Client: The target is a DUF1330 domain-containing protein from a Gammaproteobacteria bacterium: MAAYLVGNLKVTNAEGFTEYRNLVGKTIADHGGEYIVADVKSVPMEGEPEHLSVVLKFPDMEALRGWYDSPEYQEILPLRTDNSEGIVTFAQD

The starting antibody Fv, with heavy (HC) and light (LC) chains each numbered sequentially, is: VH: QVQLQESGPGLVKPSQTLSLTCSFSGFSISADGVDVGWIRQPSGKGLEWLAHIYSKDLKRYNPSLKSRLTISKDTSKNQVSLKITSVTAADTAVYFCAHIDEEILELAYWGQGTLVTVSS VL: DIQMTQSTSSLSASVGDRVTITCRASQSISGFLNWYQQKPGKAVKLLIYYASNLQSGVPSRFSGSGSGTDYTLTISSLQQEDFATYFCQQTFSIPPTFGQGTKLEIK

Backbone model:
């Protein structure tokens, strides 16, 4: 059953966040993940969502958690969390 | 608004160190941070990414050239520099620096490039 | 490394023509693809980011499309100032790599 990371983020420091973005793609791919959505100008429809919307798809929850907990992802995670605000959640089919 | 200008020696002899600088106008790397890449283009050829420096002083290098490259910043001069050691004729190229667009997070602002020729 | 291939090295077209330039990645890059325009003696100009988004200040006759490994740049009505070389670039993984370029010549 496929698993998803769903993120809605505000970038608070573009230069620091760009470092994360340039590094994270390989970590996702190495764990069988792929971007479904990467939209830096997503349109707010209801509530007060942020403008960066991300959806990642993984083969299953084991792969998603394995990626998130991996040493290589954990090493770069602060580049996202220190330079953005918002929500990140895991979902599955 | 944001403008970049490369500066280099023009001519360098083989085995020497090539030093390049990228100067900025329209922002300050001490106040605004830095996200700058260096790209080169040999005559009549495609573009090759060389190195990148990010705001928290993280540096990444093209693996094929990694041992010869050093990227650094000088906040007092508002500059980013690239050094390439032990140059050969294969290092003859136009060298560009580039900076991100903060909204889209991609390299959008490029300098005009500076030609460096490696020749005896 | 992800290799980017532009199968056409040069094209000739007339003002007003619709032109399509293609780019293929050696593996999926999930839409992390930029298109750049290069004119002799000038700074490289970003046209399209994330496969299909038009950069600010770029004329609307430029558009991008594609997914996975296959991407295209389209100029809907070629203008005289569009004579240039066009490069694709992937930014999915380091090192970011460029296609070899497609030189567009105006008849």

Consultant: Every structure and binding outcome here is computed rather than measured.

Client: HC I100, in CDR-H3, rests against target A14, E15 and T18. Is binding enhanced by HC I100S?

Consultant: No, predicted binding is greatly diminished, and the mutant has no reliable pose. Small, polar serine probably cannot cover this stretch of helix as isoleucine does.

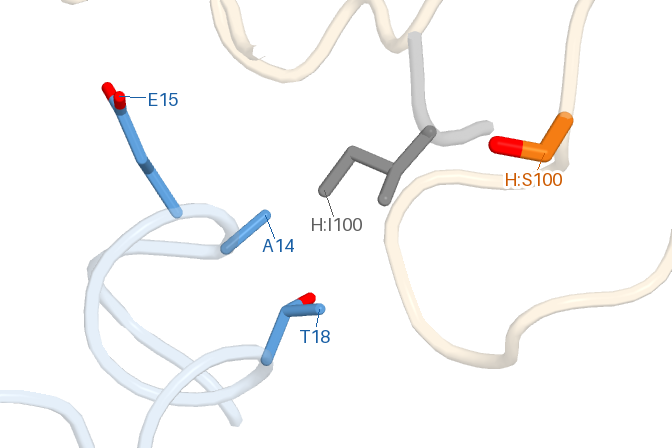
HC I100S beside target A14, E15 and T18, with the old side chain gray, the new one orange and target residues blue. Only one of the repeated predictions is pictured each time, with dashes for its possible hydrogen bonds; the description keeps to bonds found in a majority of the models.

Client: LC F32, in CDR-L1, touches target R21, Y35 and A38. What happens with LC F32Y?

Consultant: Predicted binding decreases sharply, leaving the complex uncertain. Tyrosine adds only a hydroxyl, which may lack room or a hydrogen-bond partner here.

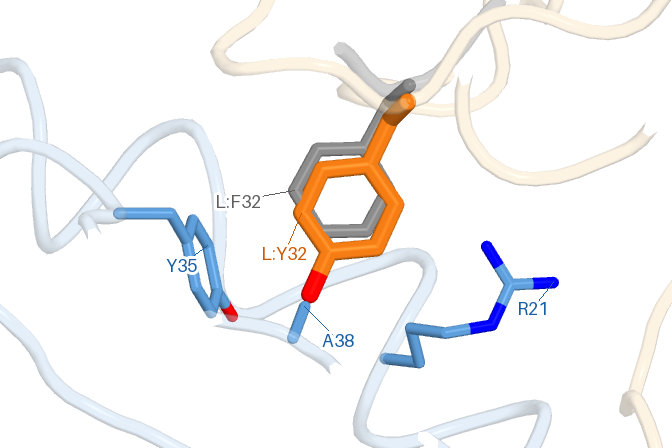
LC F32Y with target R21, Y35 and A38.

Client: HC L105, in CDR-H3, contacts target A14 and F17 and has a backbone hydrogen bond with R21. Does HC L105A enhance binding?

Consultant: No, it greatly reduces modelled binding, and no dependable arrangement emerges. Alanine keeps the backbone groups, so lost hydrophobic packing is the likelier cause.

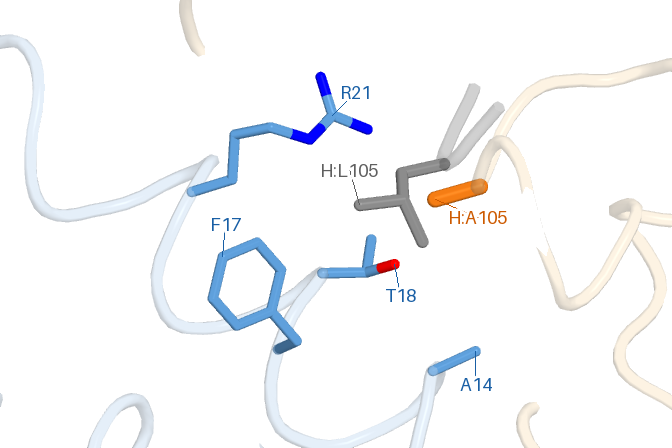
HC L105A with target A14, F17, T18 and R21.

Client: HC E102, in CDR-H3, touches target A14 and the similarly charged E15. Is HC E102P stronger or weaker than the best design so far?

Consultant: Much weaker, by prediction, with no trustworthy pose. Proline removes the like charge but may distort the loop's backbone.

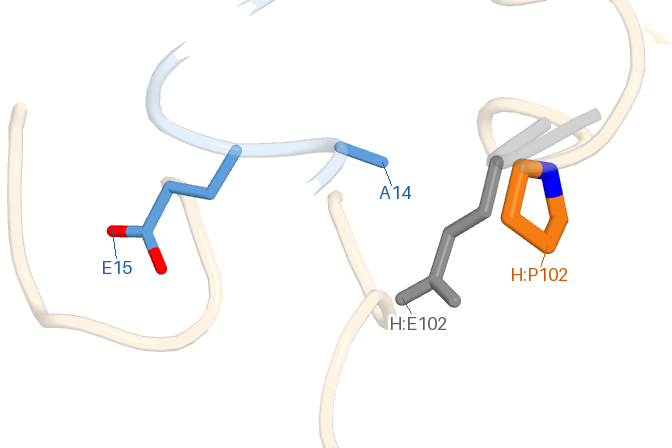
HC E102P with target A14 and E15.

Client: HC R60, in CDR-H2, lies against target L23. Any binding benefit from HC R60K?

Consultant: None. It's a large predicted liability, and the new contacts are unclear. Lysine keeps the charge, suggesting that arginine's reach or flat guanidinium group matters.

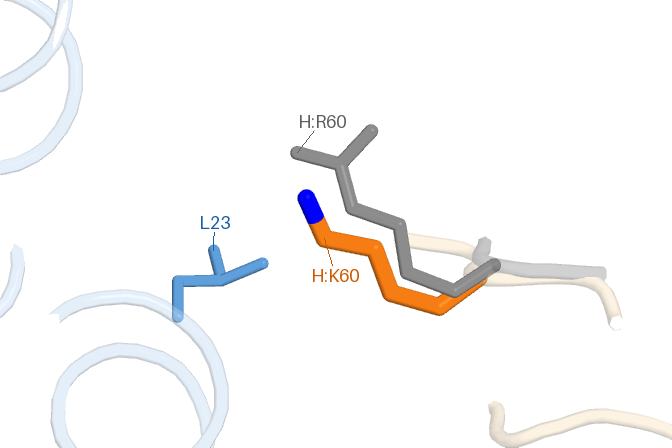
HC R60K, overlaid on the earlier design's pose, with target L23.

Client: Back at HC E102, beside target A14 and E15, would HC E102F be worth keeping?

Consultant: No, computed binding declines with it, and the placement is uncertain. An aromatic ring may be too bulky this close to the helix.

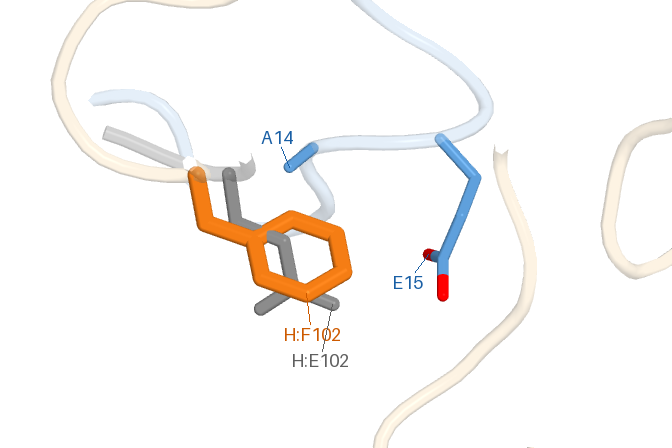
HC E102F with target A14 and E15.

Client: LC S30, in CDR-L1, meets target Y35. Is binding enhanced by LC S30K?

Consultant: No, it is predicted to be much diminished. There is no reliable pose to explain why, but long, charged lysine may crowd the target strand where serine fits.

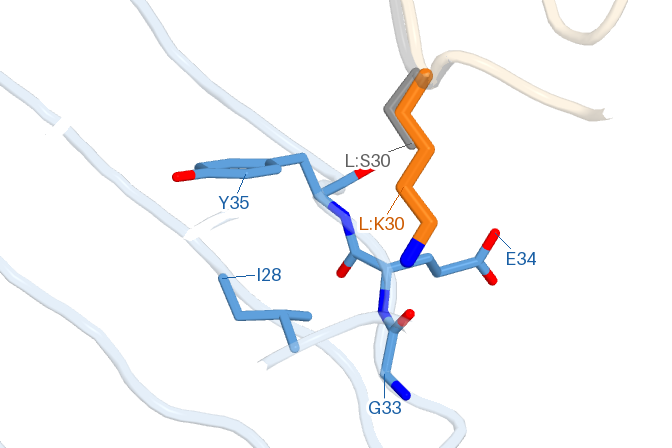
LC S30K, overlaid on the earlier design's pose, with target I28, G33, E34 and Y35.

Client: HC D35, in CDR-H1, contacts target E15 and T18. What happens with HC D35R?

Consultant: Expected binding decreases, with no convincing complex. A positive charge near target E15 sounds attractive, but arginine may be too large for the space.

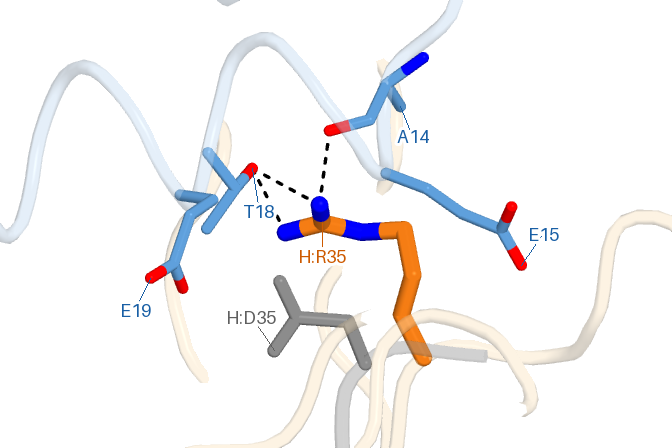
HC D35R with target A14, E15, T18 and E19.

Client: Returning to HC I100, against target A14, E15 and T18, does HC I100K enhance binding?

Consultant: No, it reduces predicted binding severely, and the contacts cannot be trusted. Burying lysine's charge probably costs more than any attraction to target E15 repays.

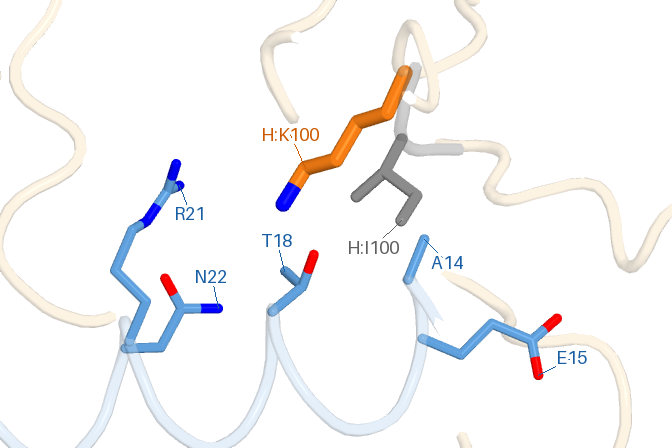
HC I100K with target A14, E15, T18, R21 and N22.

Client: Is HC I100R, replacing that same isoleucine, stronger or weaker than the best design so far?

Consultant: Far weaker in the predictions, again without a settled pose. Serine, lysine and arginine all fare badly, which points to a need for compact hydrophobic bulk.

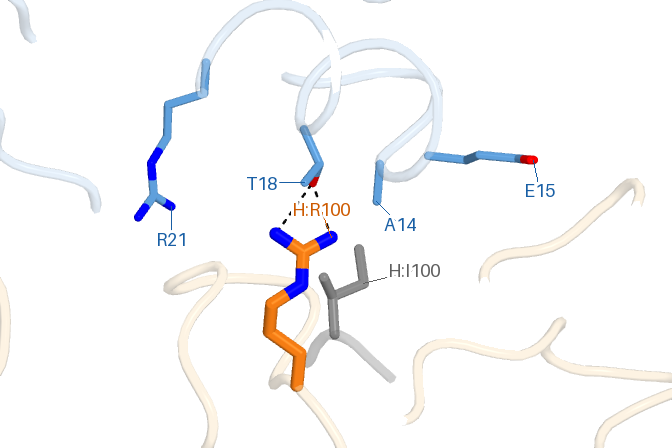
HC I100R with target A14, E15, T18 and R21.

Client: LC I94, in CDR-L3, touches target N22 and L23. Any benefit from LC I94L?

Consultant: Yes, a predicted benefit, so this mutant replaces the start as the best design so far. Leucine touches target N22 but, in this model, no longer L23. Its different branching may suit the helix, though the contacts don't explain the gain.

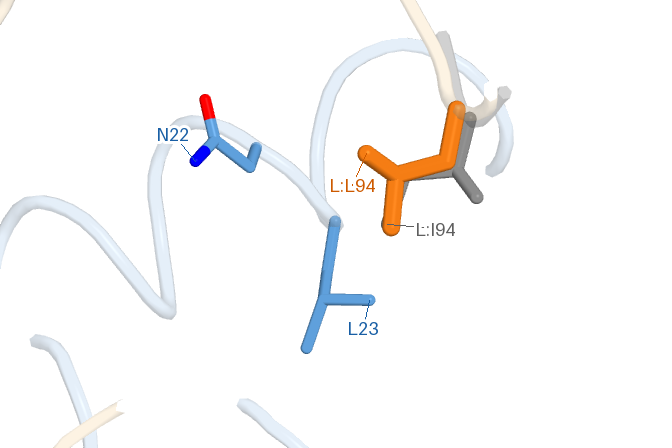
LC I94L with target N22 and L23.

Client: HC S55, in CDR-H2, only grazes target N13, E15, G16 and E19. Would adding HC S55Y be worthwhile?

Consultant: Yes, modelled binding improves, and the change is kept alongside LC I94L. Tyrosine lies against target N13, E15 and G16 and hydrogen-bonds to N13. Glycine has no side chain, so the ring probably covers a surface that serine hardly reaches. Elsewhere, HC R60 gains a salt bridge to target E19, and HC E102 stops packing against target E15.

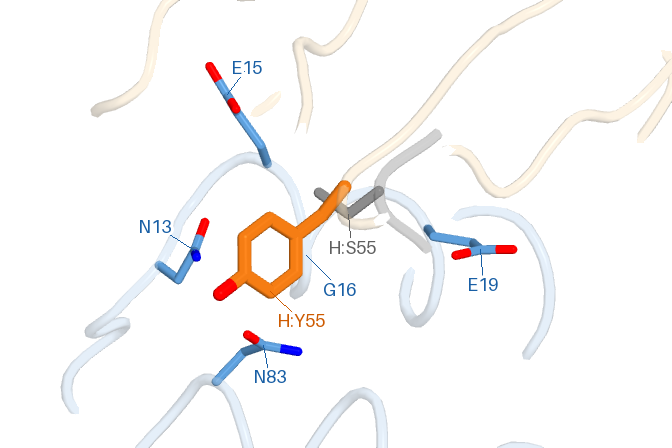
HC S55Y with target N13, E15, G16, E19 and N83.

Client: With that tyrosine covering target N13, E15 and G16, is binding enhanced by HC Y55L?

Consultant: No, computed binding is greatly diminished, so tyrosine stays. Leucine merely brushes target N13 and E19. HC R60 also loses target L23, and HC I100 loses target A14 and E15, suggesting that the flat ring helps seat the wider interface.

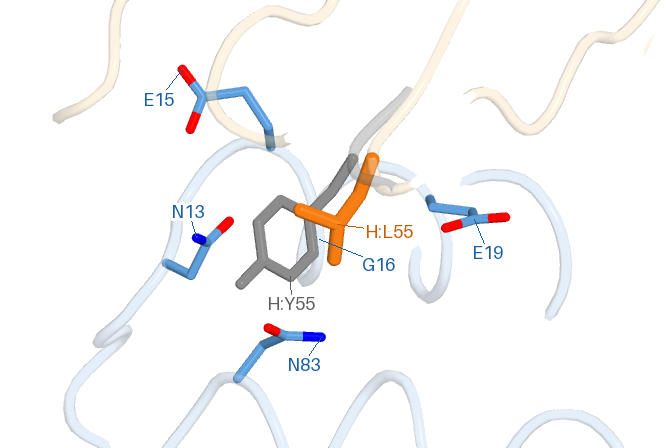
HC Y55L with target N13, E15, G16, E19 and N83.

Client: HC E102 still touches target A14 and sits near E15's negative charge. What happens with HC E102V?

Consultant: Predicted binding stays about the same, so glutamate remains. Valine keeps the contact with target A14, while HC Y55 loses its hydrogen bond to target N13. Charge seems to matter little here. Proline and phenylalanine, tried on the starting design, more likely suffer for their shapes.

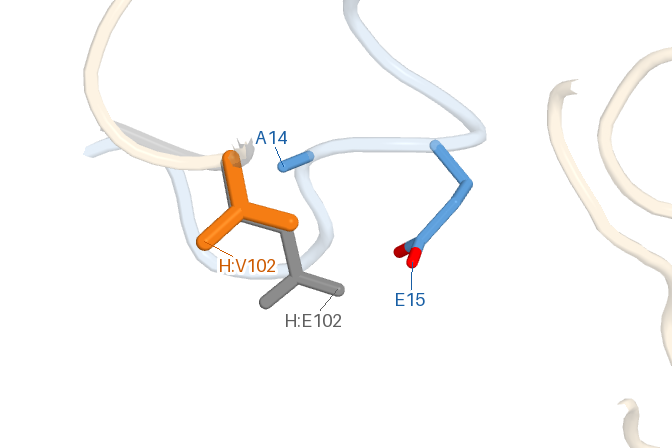
HC E102V with target A14 and E15.

Client: HC L58, in CDR-H2, leans on target E19. Does HC L58R enhance binding?

Consultant: Yes, it enhances predicted binding and is kept. Arginine retains the packing with target E19, adds a salt bridge to it and reaches target L79. A long, positive side chain probably suits this acidic spot better than leucine. The gain comes despite losing the hydrogen bond between HC Y55 and target N13.

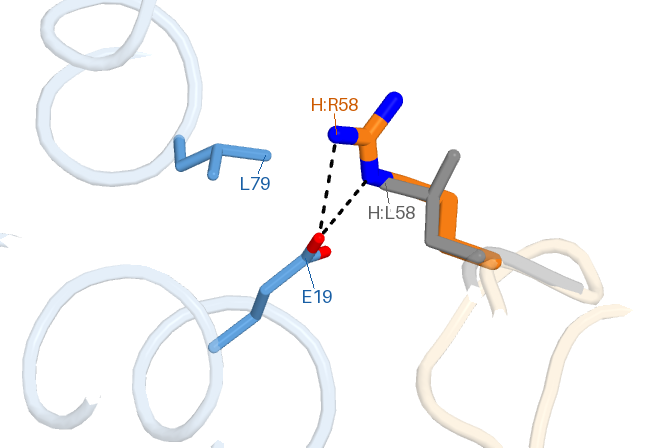
HC L58R with target E19 and L79.

Client: Which design is best overall?

Consultant: The one with HC S55Y/L58R and LC I94L, which has a confidently modelled interface and is predicted to bind far better than the start: VH: QVQLQESGPGLVKPSQTLSLTCSFSGFSISADGVDVGWIRQPSGKGLEWLAHIYYKDRKRYNPSLKSRLTISKDTSKNQVSLKITSVTAADTAVYFCAHIDEEILELAYWGQGTLVTVSS VL: DIQMTQSTSSLSASVGDRVTITCRASQSISGFLNWYQQKPGKAVKLLIYYASNLQSGVPSRFSGSGSGTDYTLTISSLQQEDFATYFCQQTFSLPPTFGQGTKLEIK

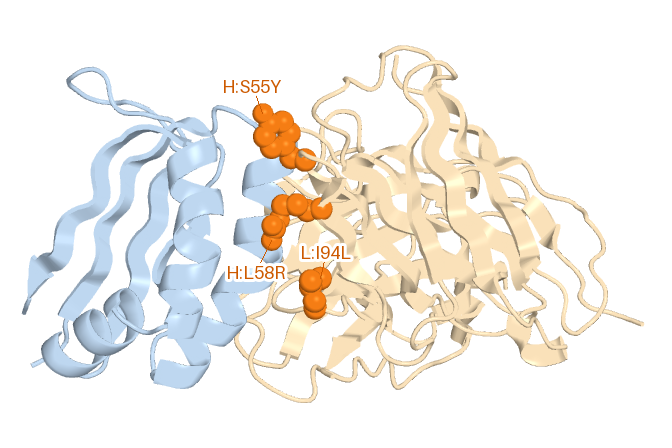
The whole final complex, with the target pale blue, the binder pale orange and side chains that differ from the start as orange spheres.

Client: What does this target want from a binder?

Consultant: The predictions favor close packing along the target's helical stretch from A14 to L23. That means hydrophobic side chains at HC I100 and HC L105, leucine at LC 94, which touches both target N22 and L23 in the final model, and tyrosine at HC 55, whose ring appears more important than its hydrogen bond. They also favor arginines at HC 58 and HC 60, both paired with target E19.

Around target Y35, they favor keeping the plain ring of LC F32 and the small LC S30. LC F92 packs there too, and HC E103 and HC E106 form salt bridges with target K41 and R21 respectively, though no mutant tests these.

They argue against polar or charged residues at HC 100, trimming HC L105, and proline or a large ring at HC 102, where valine is tolerated. A nearby opposite charge is not enough, as HC D35R suggests, and even conservative changes such as LC F32Y and HC R60K carry large predicted costs.